# Reshaping a minibinder's interface with a DUF3253 protein

The target is a DUF3253 domain-containing protein from Alphaproteobacteria.

Target sequence: MTNAEALEAEILRQTTERGSDKSICPSEVARALAADEETWRRLMGPIRAAAIRLARAGQVEILRKGKPVDPTAEIRGVIRLRKSAT

Starting binder sequence: SEEKEELRIQLLAMLGWILLKMEDAEEAADKKAMISLIKSAGEKIKQLEALGDFDSAEQIRSFIPETVAKFIIRYKEKNQ

Computed backbone of the complex, before any changes:
Amino acid sequence: MTNAEALEAEILRQTTERGSDKSICPSEVARALAADEETWRRLMGPIRAAAIRLARAGQVEILRKGKPVDPTAEIRGVIRLRKSAT
Amino acid sequence: SEEKEELRIQLLAMLGWILLKMEDAEEAADKKAMISLIKSAGEKIKQLEALGDFDSAEQIRSFIPETVAKFIIRYKEKNQ
């Protein structure tokens, strides 16, 4: 089983549960999937990559300072994730 | 380098978590937790600056005064 598919599934589960009016922090995804801090820290790169894949596919939005960003551009800073309204 | 980029991503993740916990502390009017979280955020922000990521450091610094202002209002409401 690929880690990327599991990460995408958890992102979609949490953003769907939160609703399209709210957002999640990527660290919430890592904590759901990892038992210890070192493991969830190592997941953050892969989680960011999974979030970008989902955003490019139109399934989530990547937010910076509350605003959607272009997922094909370089993603910088602290971000949040939100279920796409459509 | 890959090592610096990994550290930068980890710092951003830890700061994202700290900001989330600050929201919890604000809601609970928990002064001790809020003070501890502000200190921890400051330490991580300095590490971002040491890696040259001043844009991220500035982004995160812009959130802290707003969060503290909300906390002060909540704290006063709970202590009236």

All structures and outcomes here are computed predictions, and none has been confirmed by experiment.

## Contacts along helices 1 and 3

The first variant changes binder glutamate 23 to leucine. In the starting design, Glu23 sits on helix 1 and just grazes the target's Arg80. Predicted binding worsens sharply, and the model cannot place the binder with confidence. An acid near this arginine may matter more than the slight contact suggests, since opposite charges attract without touching. The start remains the running best.

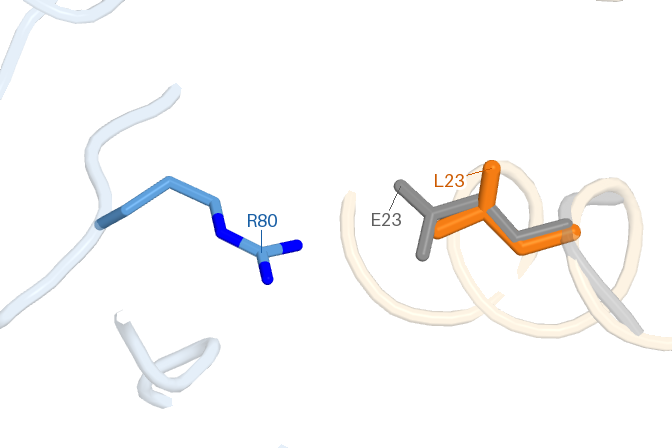
Glutamate 23 to leucine beside target Arg80, overlaid on the earlier pose, with the old side chain gray, the new one orange and target residues blue. Throughout, dashed lines are the polar contacts of just the one model drawn; the discussion ignores those that don't recur across predictions.

On helix 3, the next variant changes glutamine 59 to methionine. Gln59 rests against the target's Arg64, Lys65, Gly77 and Val78, and hydrogen bonds to the backbone of Val78. Per the model, this probably lowers affinity a great deal. No dependable binding arrangement emerges. Methionine is similar in size but has no amide, so losing the hydrogen bond is a likely cause.

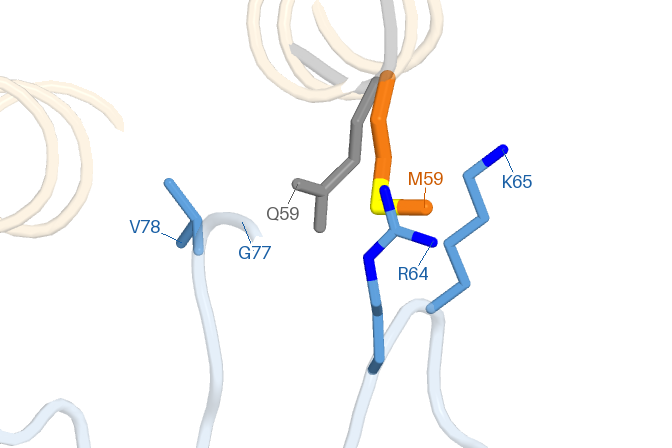
Glutamine 59 to methionine, overlaid on the earlier pose, with target Arg64, Lys65, Gly77 and Val78.

One turn away, binder Asp55 forms a salt bridge with the target's Arg64. Changing aspartate 55 to glutamate seems to do little to predicted binding. The longer acid pairs with both Arg64 and Arg76 of the target, but an extra exposed salt bridge may only repay the cost of ordering a more flexible side chain. Asp55 stays.

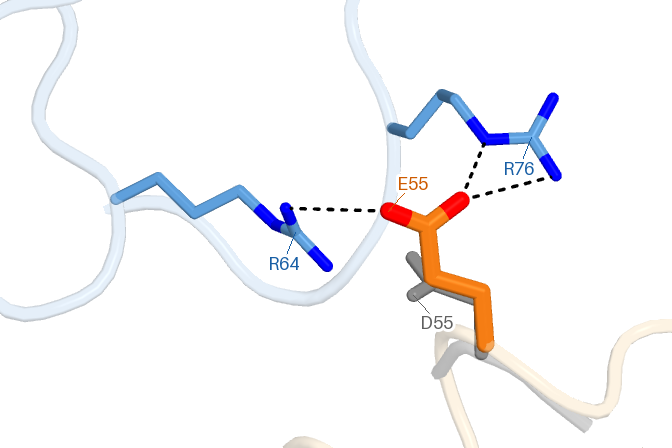
Aspartate 55 to glutamate, with target Arg64 and Arg76.

Back on helix 1, a variant changes alanine 13 to valine. Ala13 touches the target's Met44, and its backbone hydrogen bonds to the target's Ser27. Computed binding falls steeply, leaving no reliable pose. Where the backbone comes this close to the target, there is probably no room for a branched side chain.

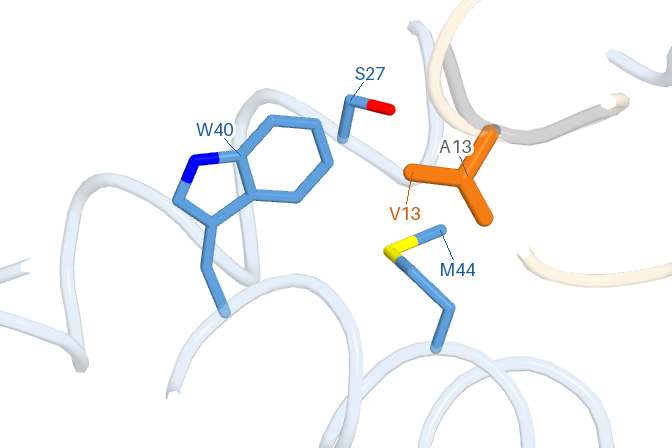
Alanine 13 to valine, overlaid on the earlier pose, with target Ser27, Trp40 and Met44.

The next change is glutamine 59 to serine, at the residue that bonds to the backbone of target Val78. The model suggests lower affinity, and the binder's placement becomes uncertain. Serine is polar too, but is probably too short to make the same bond or fill the same space.

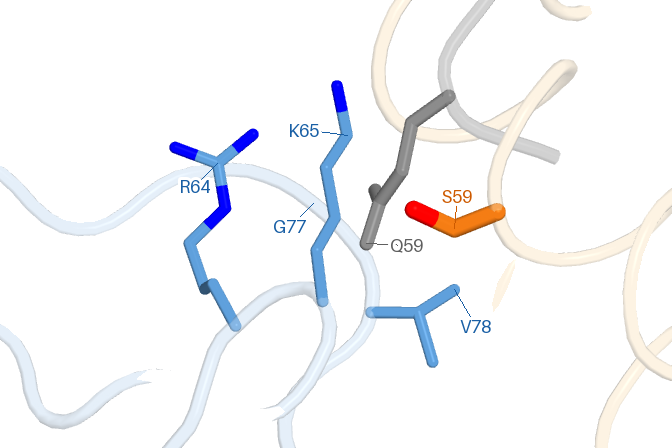
Glutamine 59 to serine, with target Arg64, Lys65, Gly77 and Val78.

Binder Ile9, on helix 1, lies against the target's Met44 and Arg48. Changing isoleucine 9 to proline appears to hurt predicted binding badly, and the model finds no convincing complex. Proline lacks the backbone NH that a helix uses for hydrogen bonding, so it may distort the helix as well as remove a hydrophobic contact.

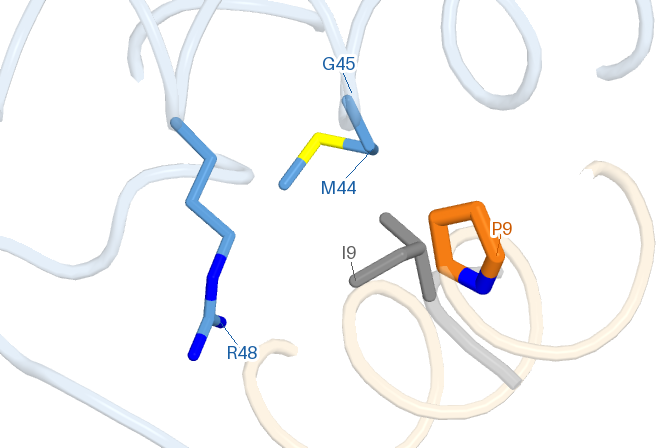
Isoleucine 9 to proline, with target Met44, Gly45 and Arg48.

Its neighbor Gln10 leans on the target's Arg41, and the next variant changes glutamine 10 to arginine. Modelled binding is much worse, with no trustworthy pose. The likely reason is repulsion, because the new positive charge would sit beside the target's Arg41 and Arg42. The starting design is still the running best.

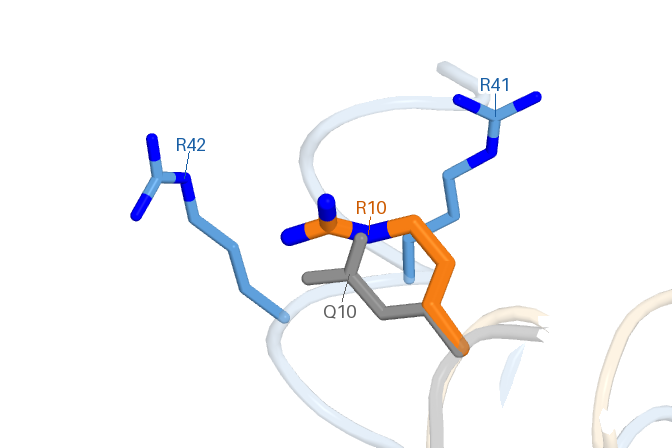
Glutamine 10 to arginine, overlaid on the earlier pose, with target Arg41 and Arg42.

On helix 3, Ser62 only brushes the target's Lys65. According to the model, changing serine 62 to glutamate probably boosts affinity. Glu62 forms a salt bridge with Lys65, which plausibly explains the gain, as glutamate supplies both the reach and the charge that serine lacks. Elsewhere, binder Leu12 gains contact with target Val78, while binder Phe63 loses its contact with Lys65. This variant becomes the running best.

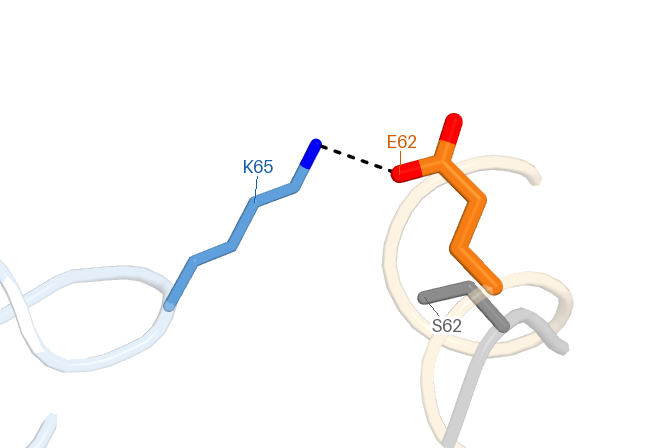
Serine 62 to glutamate, with target Lys65.

## Packing in and around the interface

With Glu62 carried forward, the next variant changes isoleucine 9 to tyrosine, at the contact with target Met44 and Arg48. The change seems to hurt predicted binding, and the pose is no longer well defined. The aromatic ring may be too bulky here. Together with the proline result, this suggests a preference for a medium-sized hydrophobic residue that a helix can accommodate.

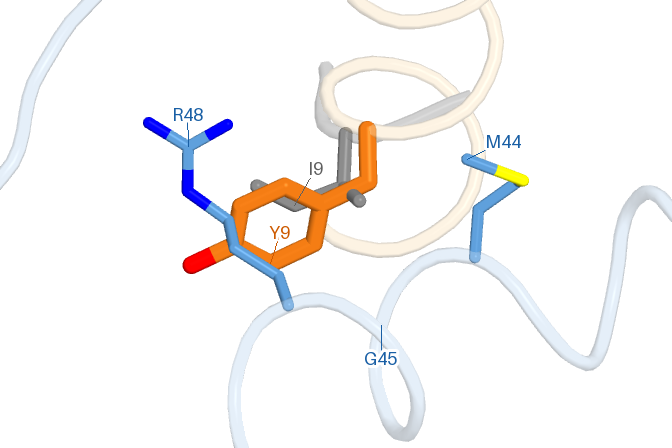
Isoleucine 9 to tyrosine, with target Met44, Gly45 and Arg48.

Further along helix 1, Trp17 covers the target's Ser27 and Arg31. On changing tryptophan 17 to tyrosine, computed binding worsens. Tyr17 keeps both contacts and adds target Glu28, and binder Met14 now touches target Trp40, so the contacts alone do not explain the loss. Tryptophan's broader ring may simply cover this surface better.

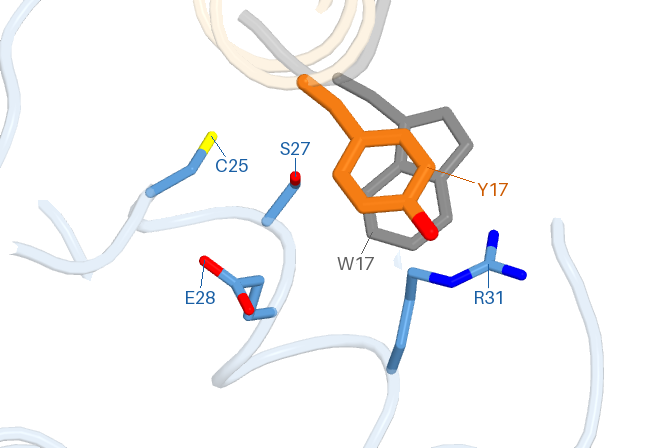
Tryptophan 17 to tyrosine, with target Cys25, Ser27, Glu28 and Arg31.

Ala57, on helix 3, has no consistent contact with the target. Per the model, changing alanine 57 to valine probably weakens affinity greatly, and the binder cannot be placed reliably. The cause is presumably indirect: valine favors helices less than alanine does, and could crowd the binder's own fold.

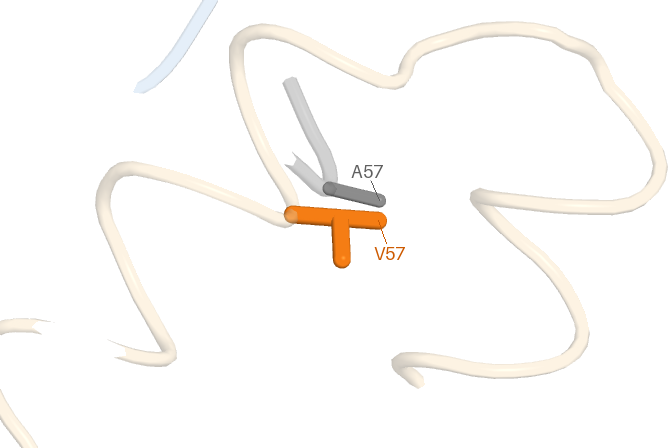
Alanine 57 to valine, with no target residue near enough to be drawn.

Glutamine 59 to methionine now returns, this time alongside Glu62. Gln59 still lies among the target's Arg64, Lys65, Gly77 and Val78, bonded to the Val78 backbone. The change again appears very damaging to predicted binding and yields no credible pose. The nearby salt bridge apparently cannot make up for the missing amide.

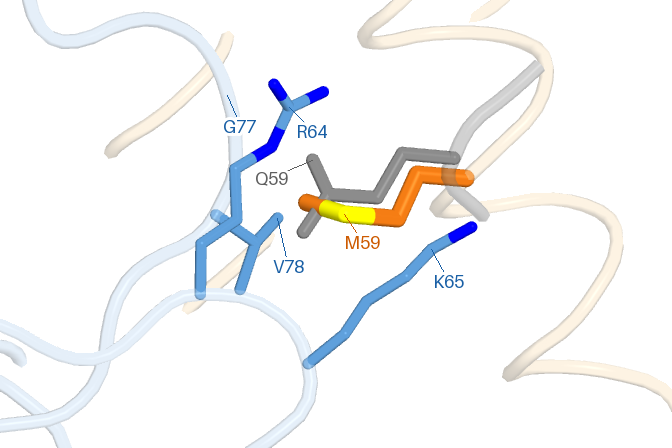
Glutamine 59 to methionine in the Glu62 design, with target Arg64, Lys65, Gly77 and Val78.

The next variant changes alanine 13 to glycine, removing the methyl group beside target Met44 at the point where the binder's backbone bonds to target Ser27. Modelled binding improves greatly. Gly13 keeps the backbone bond and gives up the Met44 contact, while binder Gln59 gains a hydrogen bond to target Arg64.

Glycine usually costs helix stability, but here it may let the binder settle closer to the target. That reading fits the order at this position, with glycine ahead of alanine and valine far behind. The running best now carries Gly13 and Glu62.

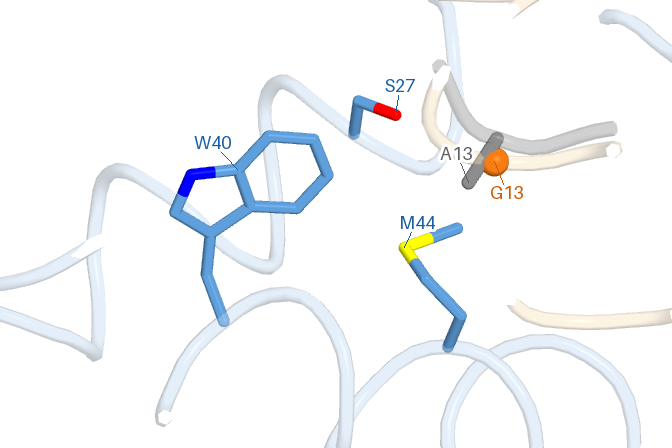
Alanine 13 to glycine, with target Ser27, Trp40 and Met44.

## The side facing the target's loops and strand

Binder Gln59 now hydrogen bonds to both Arg64 and the Val78 backbone of the target, and also touches Lys65. The model indicates that changing glutamine 59 to arginine probably lowers affinity steeply. No clear pose remains. Arginine is longer and would bring positive charge between two basic target residues. Since methionine and serine also fare poorly, the site seems to need glutamine's combination of length and a neutral amide.

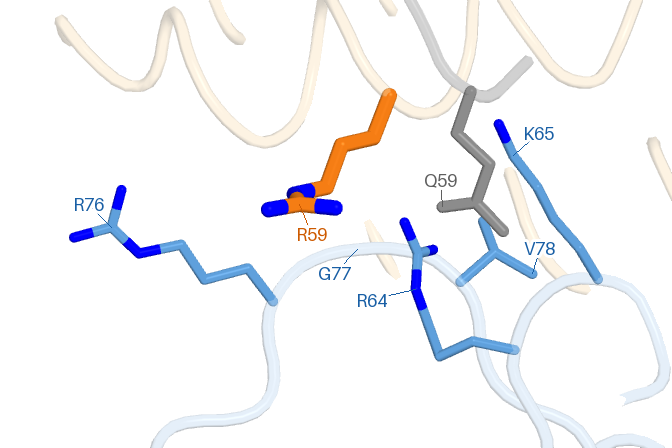
Glutamine 59 to arginine, with target Arg64, Lys65, Arg76, Gly77 and Val78.

On helix 1, Leu19 scarcely reaches the target's Val78. Changing leucine 19 to methionine seems to help predicted binding. Met19 settles against Val78, probably because its longer, unbranched side chain spans a gap that leucine leaves. It joins Gly13 and Glu62 in the running best.

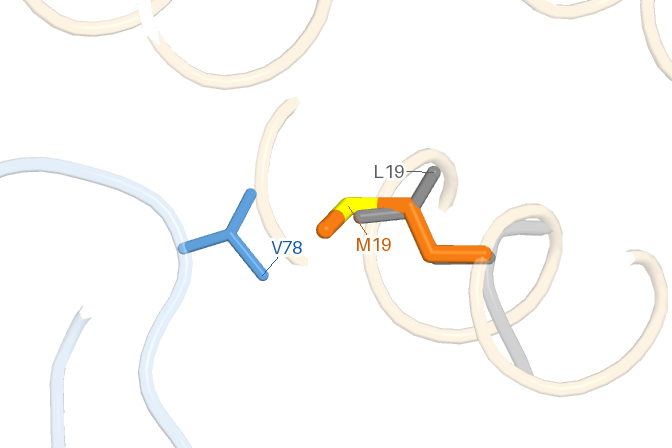
Leucine 19 to methionine, with target Val78.

In this running best, binder Glu23 forms a salt bridge with the target's Arg80. The next variant changes glutamate 23 to lysine. Computed binding drops sharply, and the model is unsure where the binder sits. Reversing the charge likely turns attraction into repulsion, though the earlier leucine result suggests that losing the acid is costly in itself.

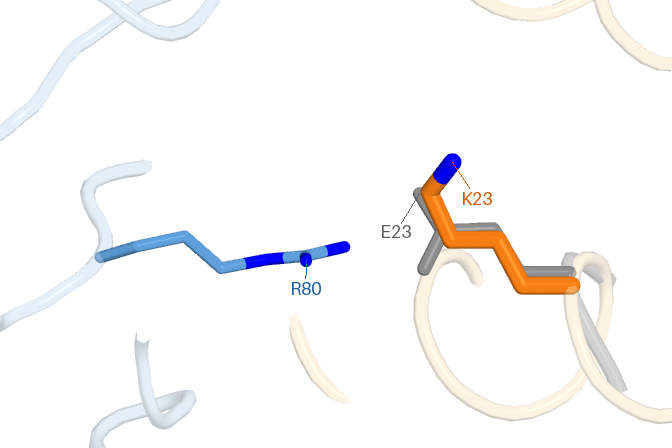
Glutamate 23 to lysine, overlaid on the earlier pose, with target Arg80.

Another variant changes glutamate 62 to tyrosine, replacing the partner of target Lys65. By the model's estimate, affinity probably stays about the same. Tyr62 makes no lasting target contact, and binder Ser56 loses its hydrogen bond to the backbone of target Gly77. These losses do not explain the even outcome; perhaps the salt bridge matters less once Gly13 and Met19 are present. Glu62 is kept.

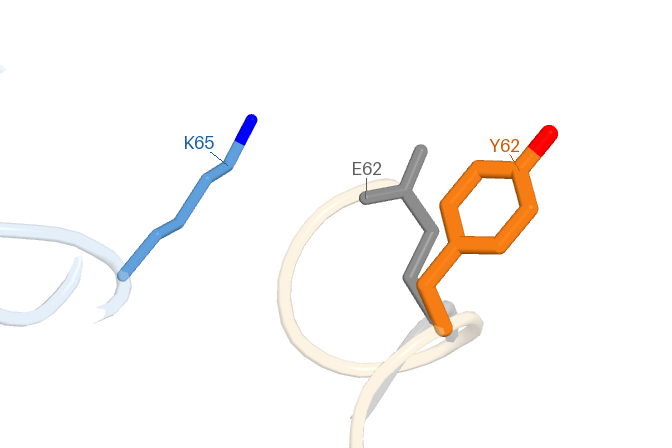
Glutamate 62 to tyrosine, with target Lys65.

The binder's Pro65, in helix 3, makes no regular contact with the target. Changing proline 65 to alanine seems to do next to nothing to predicted binding. Ala65 likewise stays clear of the target, which may be why it is tolerated, although the contact between binder Leu12 and target Val78 disappears, as does the bond from binder Ser56 to target Gly77. The running best keeps Pro65.

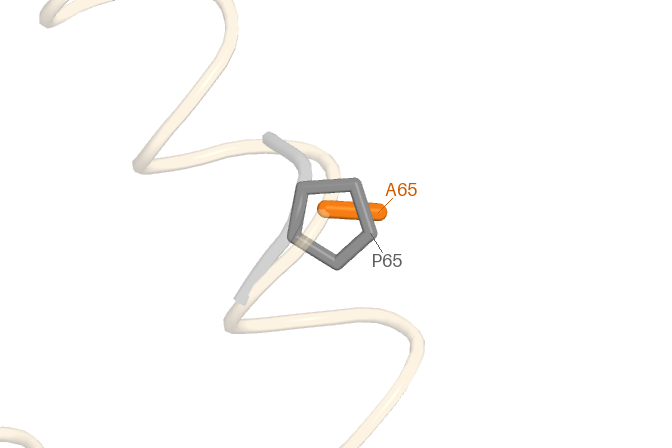
Proline 65 to alanine, with no target residue near enough to be drawn.

## The whole interface

The best design overall carries three changes: alanine 13 to glycine, leucine 19 to methionine and serine 62 to glutamate. It is predicted to bind far better than the start, and its interface is modelled with confidence.

Final binder sequence: SEEKEELRIQLLGMLGWIMLKMEDAEEAADKKAMISLIKSAGEKIKQLEALGDFDSAEQIREFIPETVAKFIIRYKEKNQ

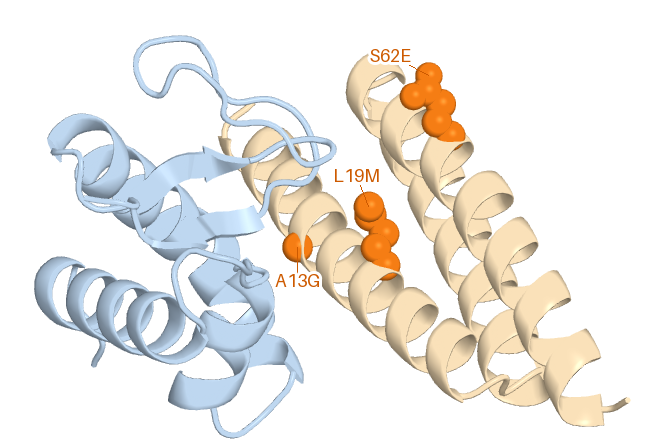
The final complex, with the target pale blue, the binder pale orange and the side chains that differ from the start as orange spheres.

Against the target's helices, the predictions favor a close-fitting helix 1. Glycine does best at binder position 13, where the backbone bonds to target Ser27. On either side, isoleucine at 9 suits target Met44 and Arg48, neutral glutamine at 10 suits Arg41, and the broad ring of tryptophan at 17 suits Ser27, Glu28 and Arg31.

At the target's loops, they favor glutamine at binder position 59, bonding to Arg64 and the Val78 backbone. Hydrophobic binder residues gather around Val78, with methionine preferred to leucine at 19, alongside Leu12 and Ile60. Acids meet the target's basic residues: glutamate at 23 for Arg80, either aspartate or glutamate at 55 for Arg64, and, less strictly, glutamate at 62 for Lys65.

The predictions disfavor positive charge at binder positions 10, 23 and 59, loss of the acid at 23 or the amide at 59, valine at 13 or 57, proline or tyrosine at 9, and tyrosine at 17.